# An antibody on the helical face of PHIKZ252

The surface of PHIKZ252 that this antibody Fv covers is mostly helical, with hydrophobic side chains lying beside acidic and polar ones and a loop along one edge. Every effect reported here rests on a model's assessment of a predicted interface, so structures and outcomes alike are computed, not measured.

Target: MKYVFSLIITMVAMSVNAQPVTVSSCYVLHSLAKNMVQFYTNGGEPLEMYAILQDELSIAIDKNQSDKALAINIALDNVDVIYQNLTDPALKLLAKSEGSDLGEMLTEKLSNGCFNIVGEELYDN

Starting antibody: VH: QVQLQQSGPRLVRPSQTLSLTCAISGDSFNLKTPYWSWIRQSPSRGLEWLGRTNVILNGLNDYAVSVKSRITVNPDTSRNQFTLQLNSVTPEDTALYYCARSRKVTSPFDIWGQGTLVTVSS VL: QSALTQPASVSGSPGQSITISCTGTSSDIGFGNYVSWYQQHPDKAPKVLLYEVNKRPSGVSSRFSGSKSGNTASLTISGLQAEDQADYHCSSRALGSSRVFGGGTKLTVL

Co-folded model of the target and the binder:
């Protein structure tokens, strides 16, 4: 059983140049987006978030977690855009006027955007 | 394989809106990825990135600060193309406009359109 | 106004090596390894020569090489040829999701 799982992981790692977006990746991305929003809300900044996510990417690659690695790559591409929008006074005011939390709105936009592209290959190698 | 073909007017009067279109051929247009940008070039400013589509964060700004208040980049999946709108133009917006593709936000622009020279003049 | 500074022009004779510099701030170039170089012949769109500082796309001659130290990136062209006469642009991903370019360098082959 252990060697069968190792072979499956190895075969996936060896066979993939581009990776399709899966439902699993999008659930991971939702969690990453929540964590990113919380990090910024607590005073964290994009350069620090980028370093954290690169470390997590390295770990996911080492463990052959392809769905997680793809989600982290999507999060990396959006580190700055989420920060800029989360700290925008006009967007804060708009979210409040609609009775919603801006951080939750951004989290849902990123995860829903991911779900809308399930089955598509990202980062064409 | 993938080619970008630009179209749009070459003369625009000050205070009007500059509108350009970039048509994609040789592959399926995938607004979800990769990223599709507008870049302009002038003798005084060189190459200047203006903005890009953001297929995942639909409706959020992904524009250069210098034009953020005046620019919109829109996908048009039904026609396999994307557009640039730049409002309230001045002669400073006179430039050669390119559309270009990148695979990631950090990746180089590996495919470029042929360019459209736009003159803003009375 | 260019965020990255390049020399306006450089020149060299066939067979020589030349180097073009590209300097910016930590936030524009220094924080990462996202430097690209583009070659642009007259009346043509730019073409990628290098990306991620020193990587060559398929079909780009090994005569083109790149390096970066701190806030300065360099493009080196060895074995200079007449067809290398062109404009050369550096670019980098900057903090804040923007892309920045140098002002361009006109290379003249003598």
């Amino acid at each position: 059983m252990k060697y069968v799982f190792s072979l499956i992981i190895t075969m996936v790692a060896m066979s993939v140049n581009a990776q399709p977006v899966t439902v699993s990746s999008c659930y991971v991305l939702h969690s990453l987006a929540k964590n990113m929003v919380q990090f910024y809300t607590n005073g964290g900044e994009p350069l620090e978030m980028y370093a954290i996510l690169q470390d997590e990417l390295s770990i996911a690659i080492d463990k052959n977690q392809s769905d997680k690695a793809l989600a982290i790559n999507i999060a990396l591409d959006n580190v700055d855009v989420i920060y800029q929008n989360l700290t925008d006074p006009a967007l804060k005011l708009l979210a409040k006027s609609e009775g919603s939390d801006l951080g939750e709105m951004l989290t849902e936009k990123l995860s829903n955007g991911c779900f809308n592209i399930v089955g598509e290959e990202l980062y064409d190698n | 394989q993938v080619q970008l073909q630009q179209s749009g007017p070459r003369l625009v009067r000050p205070s009007q809106t500059l509108s350009l279109t970039c048509a994609i051929s040789g592959d399926s247009f995938n607004l979800k990825t990769p990223y599709w940008s507008w870049i302009r070039q002038s003798p005084s400013r060189g190459l200047e990135w203006l903005g890009r589509t953001n297929v995942i964060l639909n409706g959020l700004n992904d524009y250069a600060v210098s034009v953020k208040s005046r620019i919109t980049v829109n996908p048009d999946t039904s026609r396999n193309q994307f557009t640039l709108q730049l409002n309230s133009v001045t002669p400073e917006d006179t430039a050669l406009y390119y559309c270009a593709r990148s695979r990631k936000v950090t990746s180089p622009f590996d495919i470029w359109g042929q360019g459209t020279l736009v003159t803003v003049s009375s | 106004q260019s965020a990255l500074t390049q020399p306006a022009s450089v020149s060299g004779s066939p067979g020589q090596s030349i180097t073009i510099s590209c300097t910016g701030t930590s936030s524009d170039i220094g924080f990462g390894n996202y430097v690209s170089w583009y070659q642009q012949h007259p009346d043509k769109a730019p073409k990628v020569l290098l990306y991620e500082v020193n990587k060559r796309p398929s079909g780009v001659s090994s005569r083109f090489s790149g390096s970066k130290s701190g806030n300065t990136a360099s493009l080196t062209i060895s074995g200079l040829q007449a067809e290398d006469q062109a404009d050369y642009h550096c670019s980098s991903r900057a903090l804040g999701s923007s892309r920045v370019f140098g002002g361009g360098t006109k290379l003249t082959v003598l």

Antibody residues carry HC for the heavy chain or LC for the light chain, and unprefixed residues belong to the target. Numbering is sequential along each chain and follows no antibody scheme.

At the start, CDR-H2 rests on V81, K109, L110 and I117, and CDR-H3 lies against D77 and Y123. CDR-L1 meets Y50, while CDR-L3 reaches D80 and Q84. Each candidate is built from the best design so far and compared with it.

## The light-chain loops and CDR-H2

Q: Good or bad for binding: LC G96P?

A: Good, by a large predicted margin, and it is carried forward. The proline keeps glycine's backbone hydrogen bond to Q84 and adds packing against Y83. Elsewhere, LC F31 meets Y50 and the HC N61 backbone bonds to N85, though HC Y35 loses its bond to D77. Proline restricts the backbone, so it may hold CDR-L3 in a shape that fits this helix.

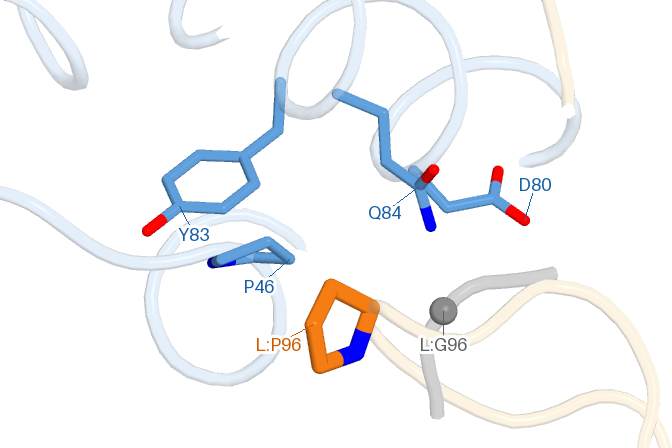
LC G96P near P46, D80, Y83 and Q84, with the old side chain gray, the new one orange and target residues blue. The close-ups each come from a single predicted structure, whose polar contacts are dashed; the description keeps to bonds found in a majority of the models.

Q: Suppose HC L60I and LC K55A are introduced. What happens to binding?

A: Probably little, by prediction, and neither is kept. In CDR-H2, isoleucine touches L106 and K109 as leucine does and adds N85, a modest change between similar side chains. LC position 55, in CDR-L2, has no stable target contact either way.

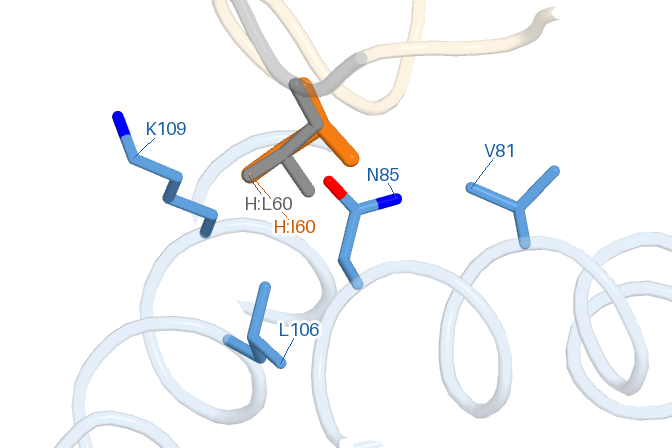
HC L60I among V81, N85, L106 and K109.

Q: Is LC N33F with LC K55Y harmful or helpful?

A: Neither, the model suggests, so both are set aside. LC N33 only grazes T10, whereas phenylalanine lies against L47 and Y50. Its neighbor LC Y34 loses hold of Y50, however, so one ring may simply be standing in for another. LC position 55 still has no lasting contact.

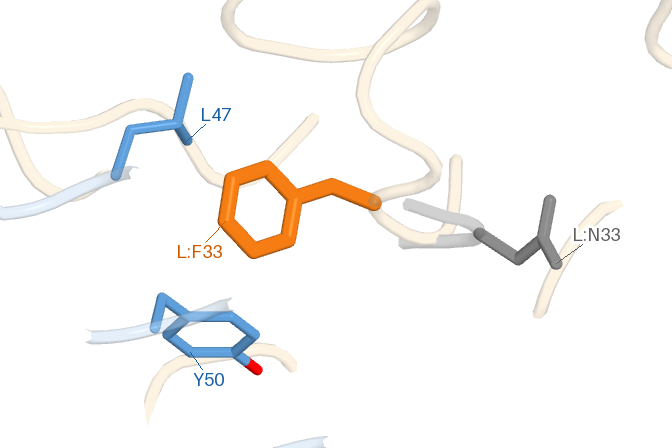
LC N33F beside L47 and Y50, with the old binder overlaid on the new pose.

Q: Good or bad for binding: HC L57Y with HC N58E?

A: Good, as computed, and both join the best design so far. Leucine contacts V81, K109 and L110; tyrosine lies on L110 and G113, while HC L60 picks up V81 and I82. A helical glycine leaves room that may suit a flat ring. HC position 58 only brushes K109 before and after, but the two substitutions' contributions cannot be separated.

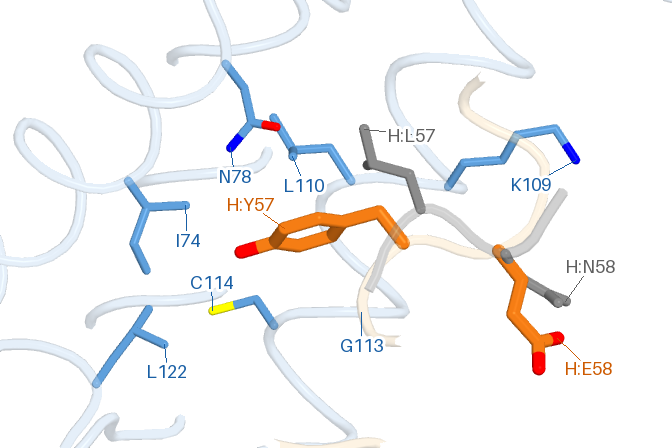
HC L57Y and HC N58E, with K109, L110, G113 and nearby target residues.

## Around D80, N85 and Y50

Q: Suppose the antibody takes HC N61K and LC R93E. How does binding respond?

A: It is predicted to weaken greatly, and the pair is dropped. The lysine keeps the backbone bond to N85 and adds a salt bridge to D88. But LC R93's salt bridge to D80 and its bonds to the L76 and D77 backbone give way to an acid facing D80, and the pose shifts. Charge repulsion is a plausible cause, though it is not isolated here.

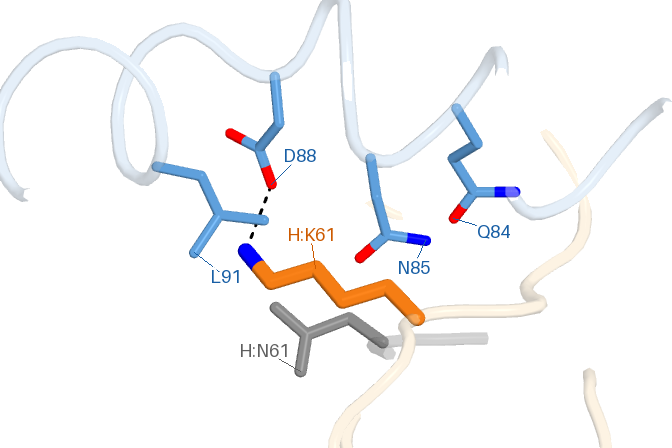
HC N61K near Q84, N85, D88 and L91.

Q: Is HC N61T with LC L95K harmful or helpful?

A: Harmful in the model, so neither stays. Threonine preserves the backbone bond to N85. LC L95 spans P46, L47, Y50 and D80, whereas lysine retains only P46 and forms a salt bridge with E45 as the antibody shifts. The new charge pair may be poor compensation for lost hydrophobic packing.

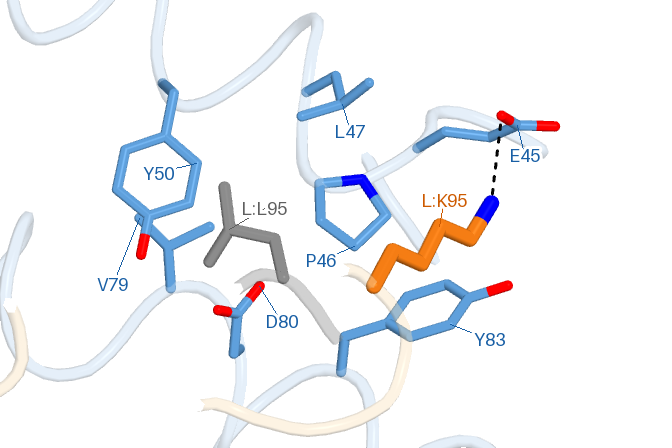
LC L95K with E45, P46, L47, Y50, D80 and their neighbors.

Q: Good or bad for binding: LC Y34R?

A: Bad, with a large predicted loss, so tyrosine stays. It both packs against Y50 and hydrogen-bonds to it, while arginine finds no steady partner. HC L60 also loses I82. Because this substitution comes alone, it is direct evidence that the model prefers tyrosine to a long, flexible cation here.

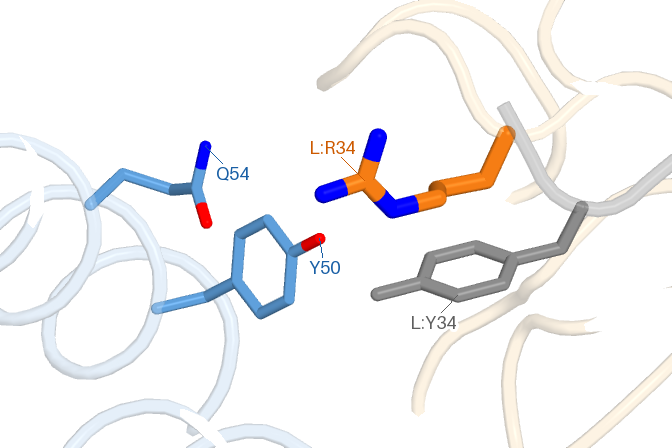
LC Y34R beside Y50 and Q54.

## CDR-L3 and the surrounding loops

Q: Suppose HC K104R and LC P96G are made together. What becomes of binding?

A: It is expected to fall sharply, and neither is adopted. In CDR-H3, lysine only skims L122, Y123 and D124, while arginine bonds to N73, rests against Y123 and forms a salt bridge with D77. The restored glycine keeps the Q84 bond, but LC R93 loses its bonds to the target backbone. A looser CDR-L3 may outweigh the added contacts.

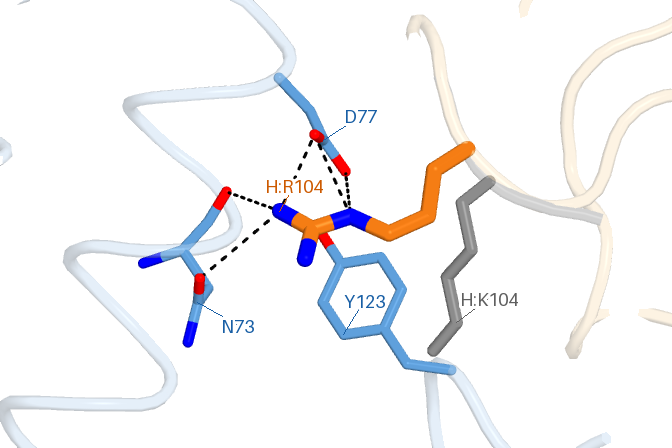
HC K104R near N73, D77 and Y123, with the old binder overlaid on the new pose.

Q: Is HC E58Q with LC A94Y harmful or helpful?

A: Very harmful, by prediction, and both are discarded. HC position 58 stays at the fringe of K109. LC A94 grazes D80, whereas tyrosine makes no stable contact. The pose moves, and LC R93 loses its bonds to L76 and D77. The bulky ring may distort CDR-L3, although the lost heavy-chain charge could also matter.

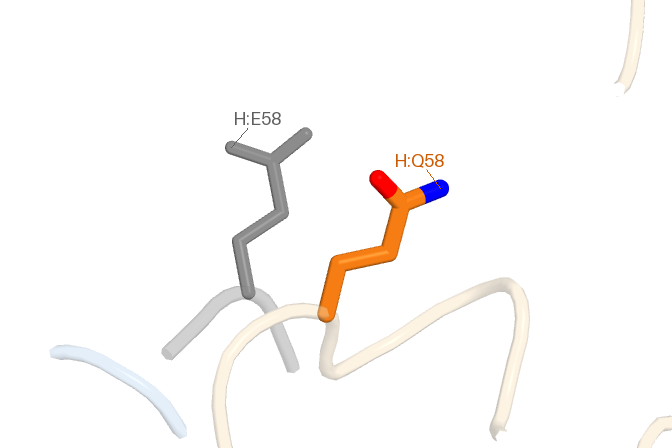
HC E58Q, with no target residue near enough to be drawn.

Q: Good or bad for binding: HC N61D with LC S26R?

A: Neither good nor bad, as modelled, so the best design so far stands. Aspartate keeps the N85 bond, which uses the antibody's backbone. Arginine turns serine's glancing contact with L47 into packing, and HC K68 gains a salt bridge to D88, while HC L60 loses V81. New contacts need not bring a net gain.

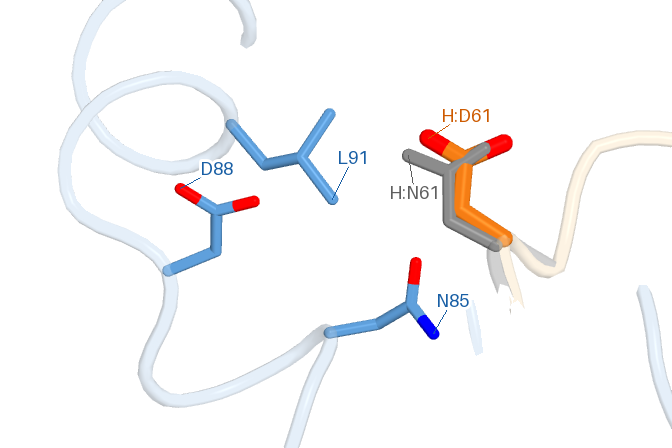
HC N61D near N85, D88 and L91.

Q: Suppose LC S26F and LC P96S are introduced. What happens to binding?

A: The prediction is much weaker binding, and the pair is dropped. Phenylalanine settles against target F5, where serine only brushes L47. The new LC S96 loses the backbone bond to Q84 and merely skims D80. The pose shifts, and LC Y34 loses its bond to Y50. Both candidates that remove the proline fare badly, which suggests it matters, although each carries a second substitution.

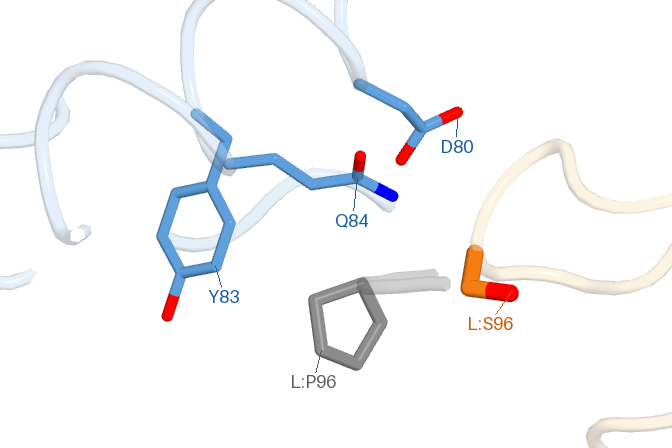
LC P96S beside D80, Y83 and Q84.

## The surface from L47 and Y50 to D77 and D80

Q: Is LC F31M with LC A94D harmful or helpful?

A: Harmful, the calculation suggests, and neither is kept. Methionine contacts L47 and Y50 as phenylalanine does, and aspartate, like alanine, hardly reaches D80. LC R93 loses its hold on D77. The substituted residues' contacts explain little, though a missing ring or an acid near D80 could contribute.

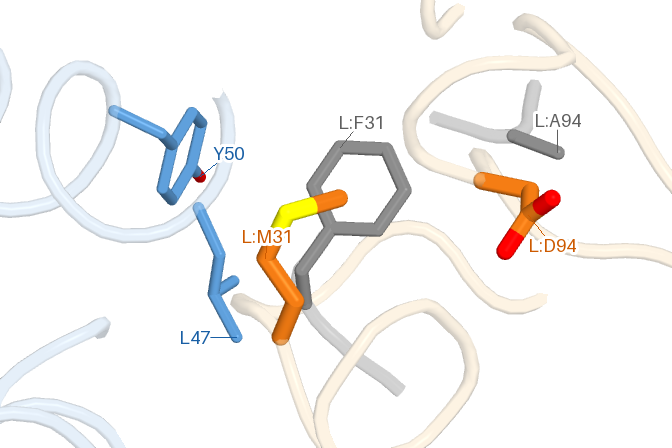
LC F31M and LC A94D, with L47 and Y50.

Q: Good or bad for binding: LC R93Y?

A: Neither, by prediction, so arginine remains. Tyrosine gives up the D80 salt bridge and the bonds to the L76 and D77 backbone, leaving faint contact with L76 and D80. New packing of HC L31 against I117 and E120, and of HC K32 against D124, may compensate. The salt bridge appears to be dispensable.

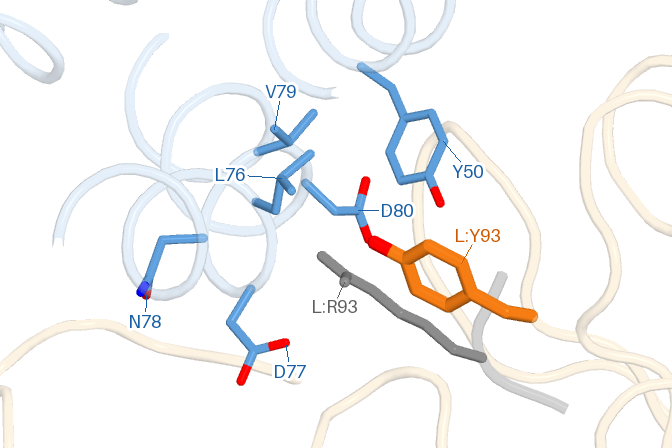
LC R93Y with Y50 and the stretch from L76 to D80.

Q: Suppose the antibody takes HC V105N and LC R93H. How does binding respond?

A: It probably weakens, according to the model, and both are left behind. Asparagine keeps valine's packing against D77 and adds hydrogen bonds to it. Histidine replaces arginine's contacts with packing against Y50 and a hydrogen bond to D80. Polar groups pay to shed water, and these bonds may not cover the cost, but neither substitution can be singled out.

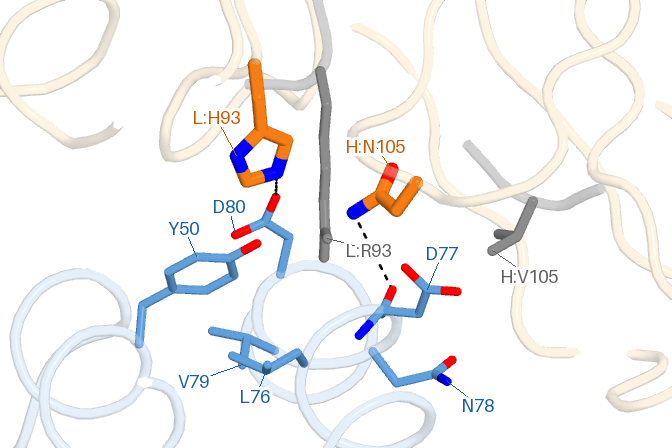
LC R93H and HC V105N with Y50 and the stretch from L76 to D80.

Q: Is LC L95I with LC S98G harmful or helpful?

A: Helpful, as predicted, and both are carried forward. Isoleucine keeps leucine's contacts with P46, L47, Y50 and D80, while glycine gives up serine's hydrogen bond to D80. LC P96 gains packing against P46, and the acidic HC D62 no longer sits close to D80. Together the substitutions may seat the loop more snugly and ease repulsion.

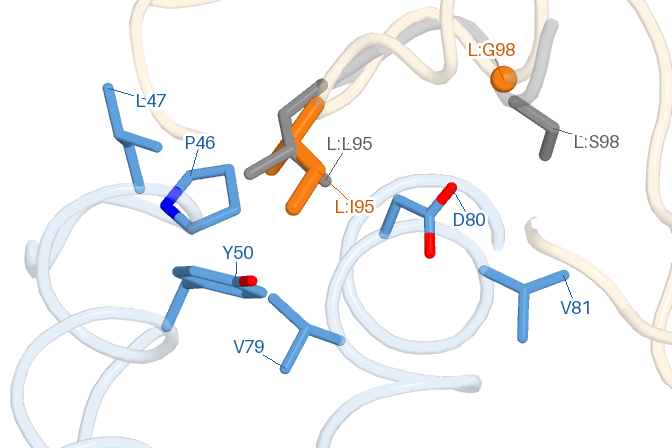
LC L95I and LC S98G among P46, L47, Y50, V79, D80 and V81.

## The contacts at I82 and Y50

Q: Good or bad for binding: HC L60Q with LC Y34M?

A: Bad, by a wide computed margin, and neither is kept. Glutamine leaves leucine's place against I82 and K109 and only brushes N85 and L91. Methionine still touches Y50 but lacks tyrosine's hydrogen bond. The pose shifts, with HC I56 and HC Y57 both losing G113, so the fit may suffer on both chains.

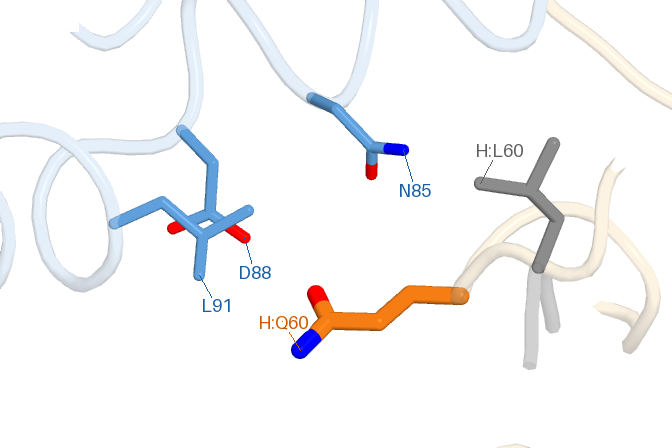
HC L60Q near N85, D88 and L91, with the old binder overlaid on the new pose.

## The whole interface

The best design overall carries HC L57Y, HC N58E, LC L95I, LC G96P and LC S98G. Its predicted binding is far better than the starting antibody's, and its interface is modelled with confidence.

Final antibody: VH: QVQLQQSGPRLVRPSQTLSLTCAISGDSFNLKTPYWSWIRQSPSRGLEWLGRTNVIYEGLNDYAVSVKSRITVNPDTSRNQFTLQLNSVTPEDTALYYCARSRKVTSPFDIWGQGTLVTVSS VL: QSALTQPASVSGSPGQSITISCTGTSSDIGFGNYVSWYQQHPDKAPKVLLYEVNKRPSGVSSRFSGSKSGNTASLTISGLQAEDQADYHCSSRAIPSGRVFGGGTKLTVL

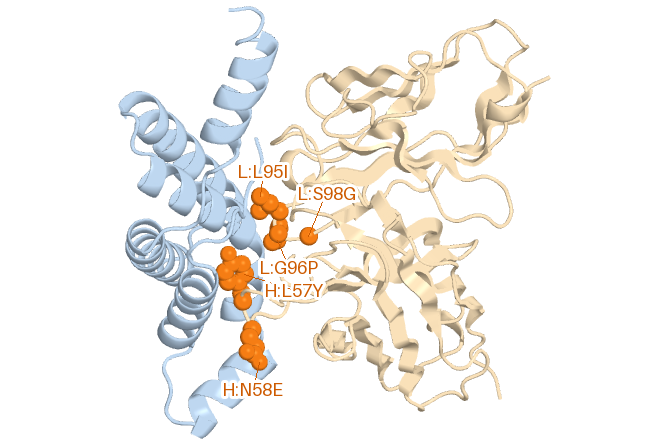
The final complex, with the target pale blue, the binder pale orange and side chains that differ from the start as orange spheres.

What does this target want from a binder? The predictions most clearly favor proline at LC 96, against P46, Y83 and Q84, and tyrosine at LC 34, packing against and bonding to Y50. Nearby, they favor hydrophobic cover for L47 and Y50, supplied by LC F31 and by LC I95 in company with LC G98.

On the heavy chain, the favored design places HC I56, HC Y57 and HC L60 across the surface formed by I82, K109, L110, G113 and I117, with HC E58 accompanying the tyrosine. Some polar positions look more forgiving: HC 61 keeps its backbone bond to N85 with every side chain tried, and LC 93 accepts tyrosine in place of arginine.

The predictions argue against arginine at LC 34. Less certainly, because the evidence comes from paired substitutions, they disfavor removing the proline, placing acids near D80, enlarging LC A94, and putting polar or charged side chains at LC 95, HC 60 or HC 105. On this surface they tend to reward close packing and a well-shaped CDR-L3 more than extra salt bridges.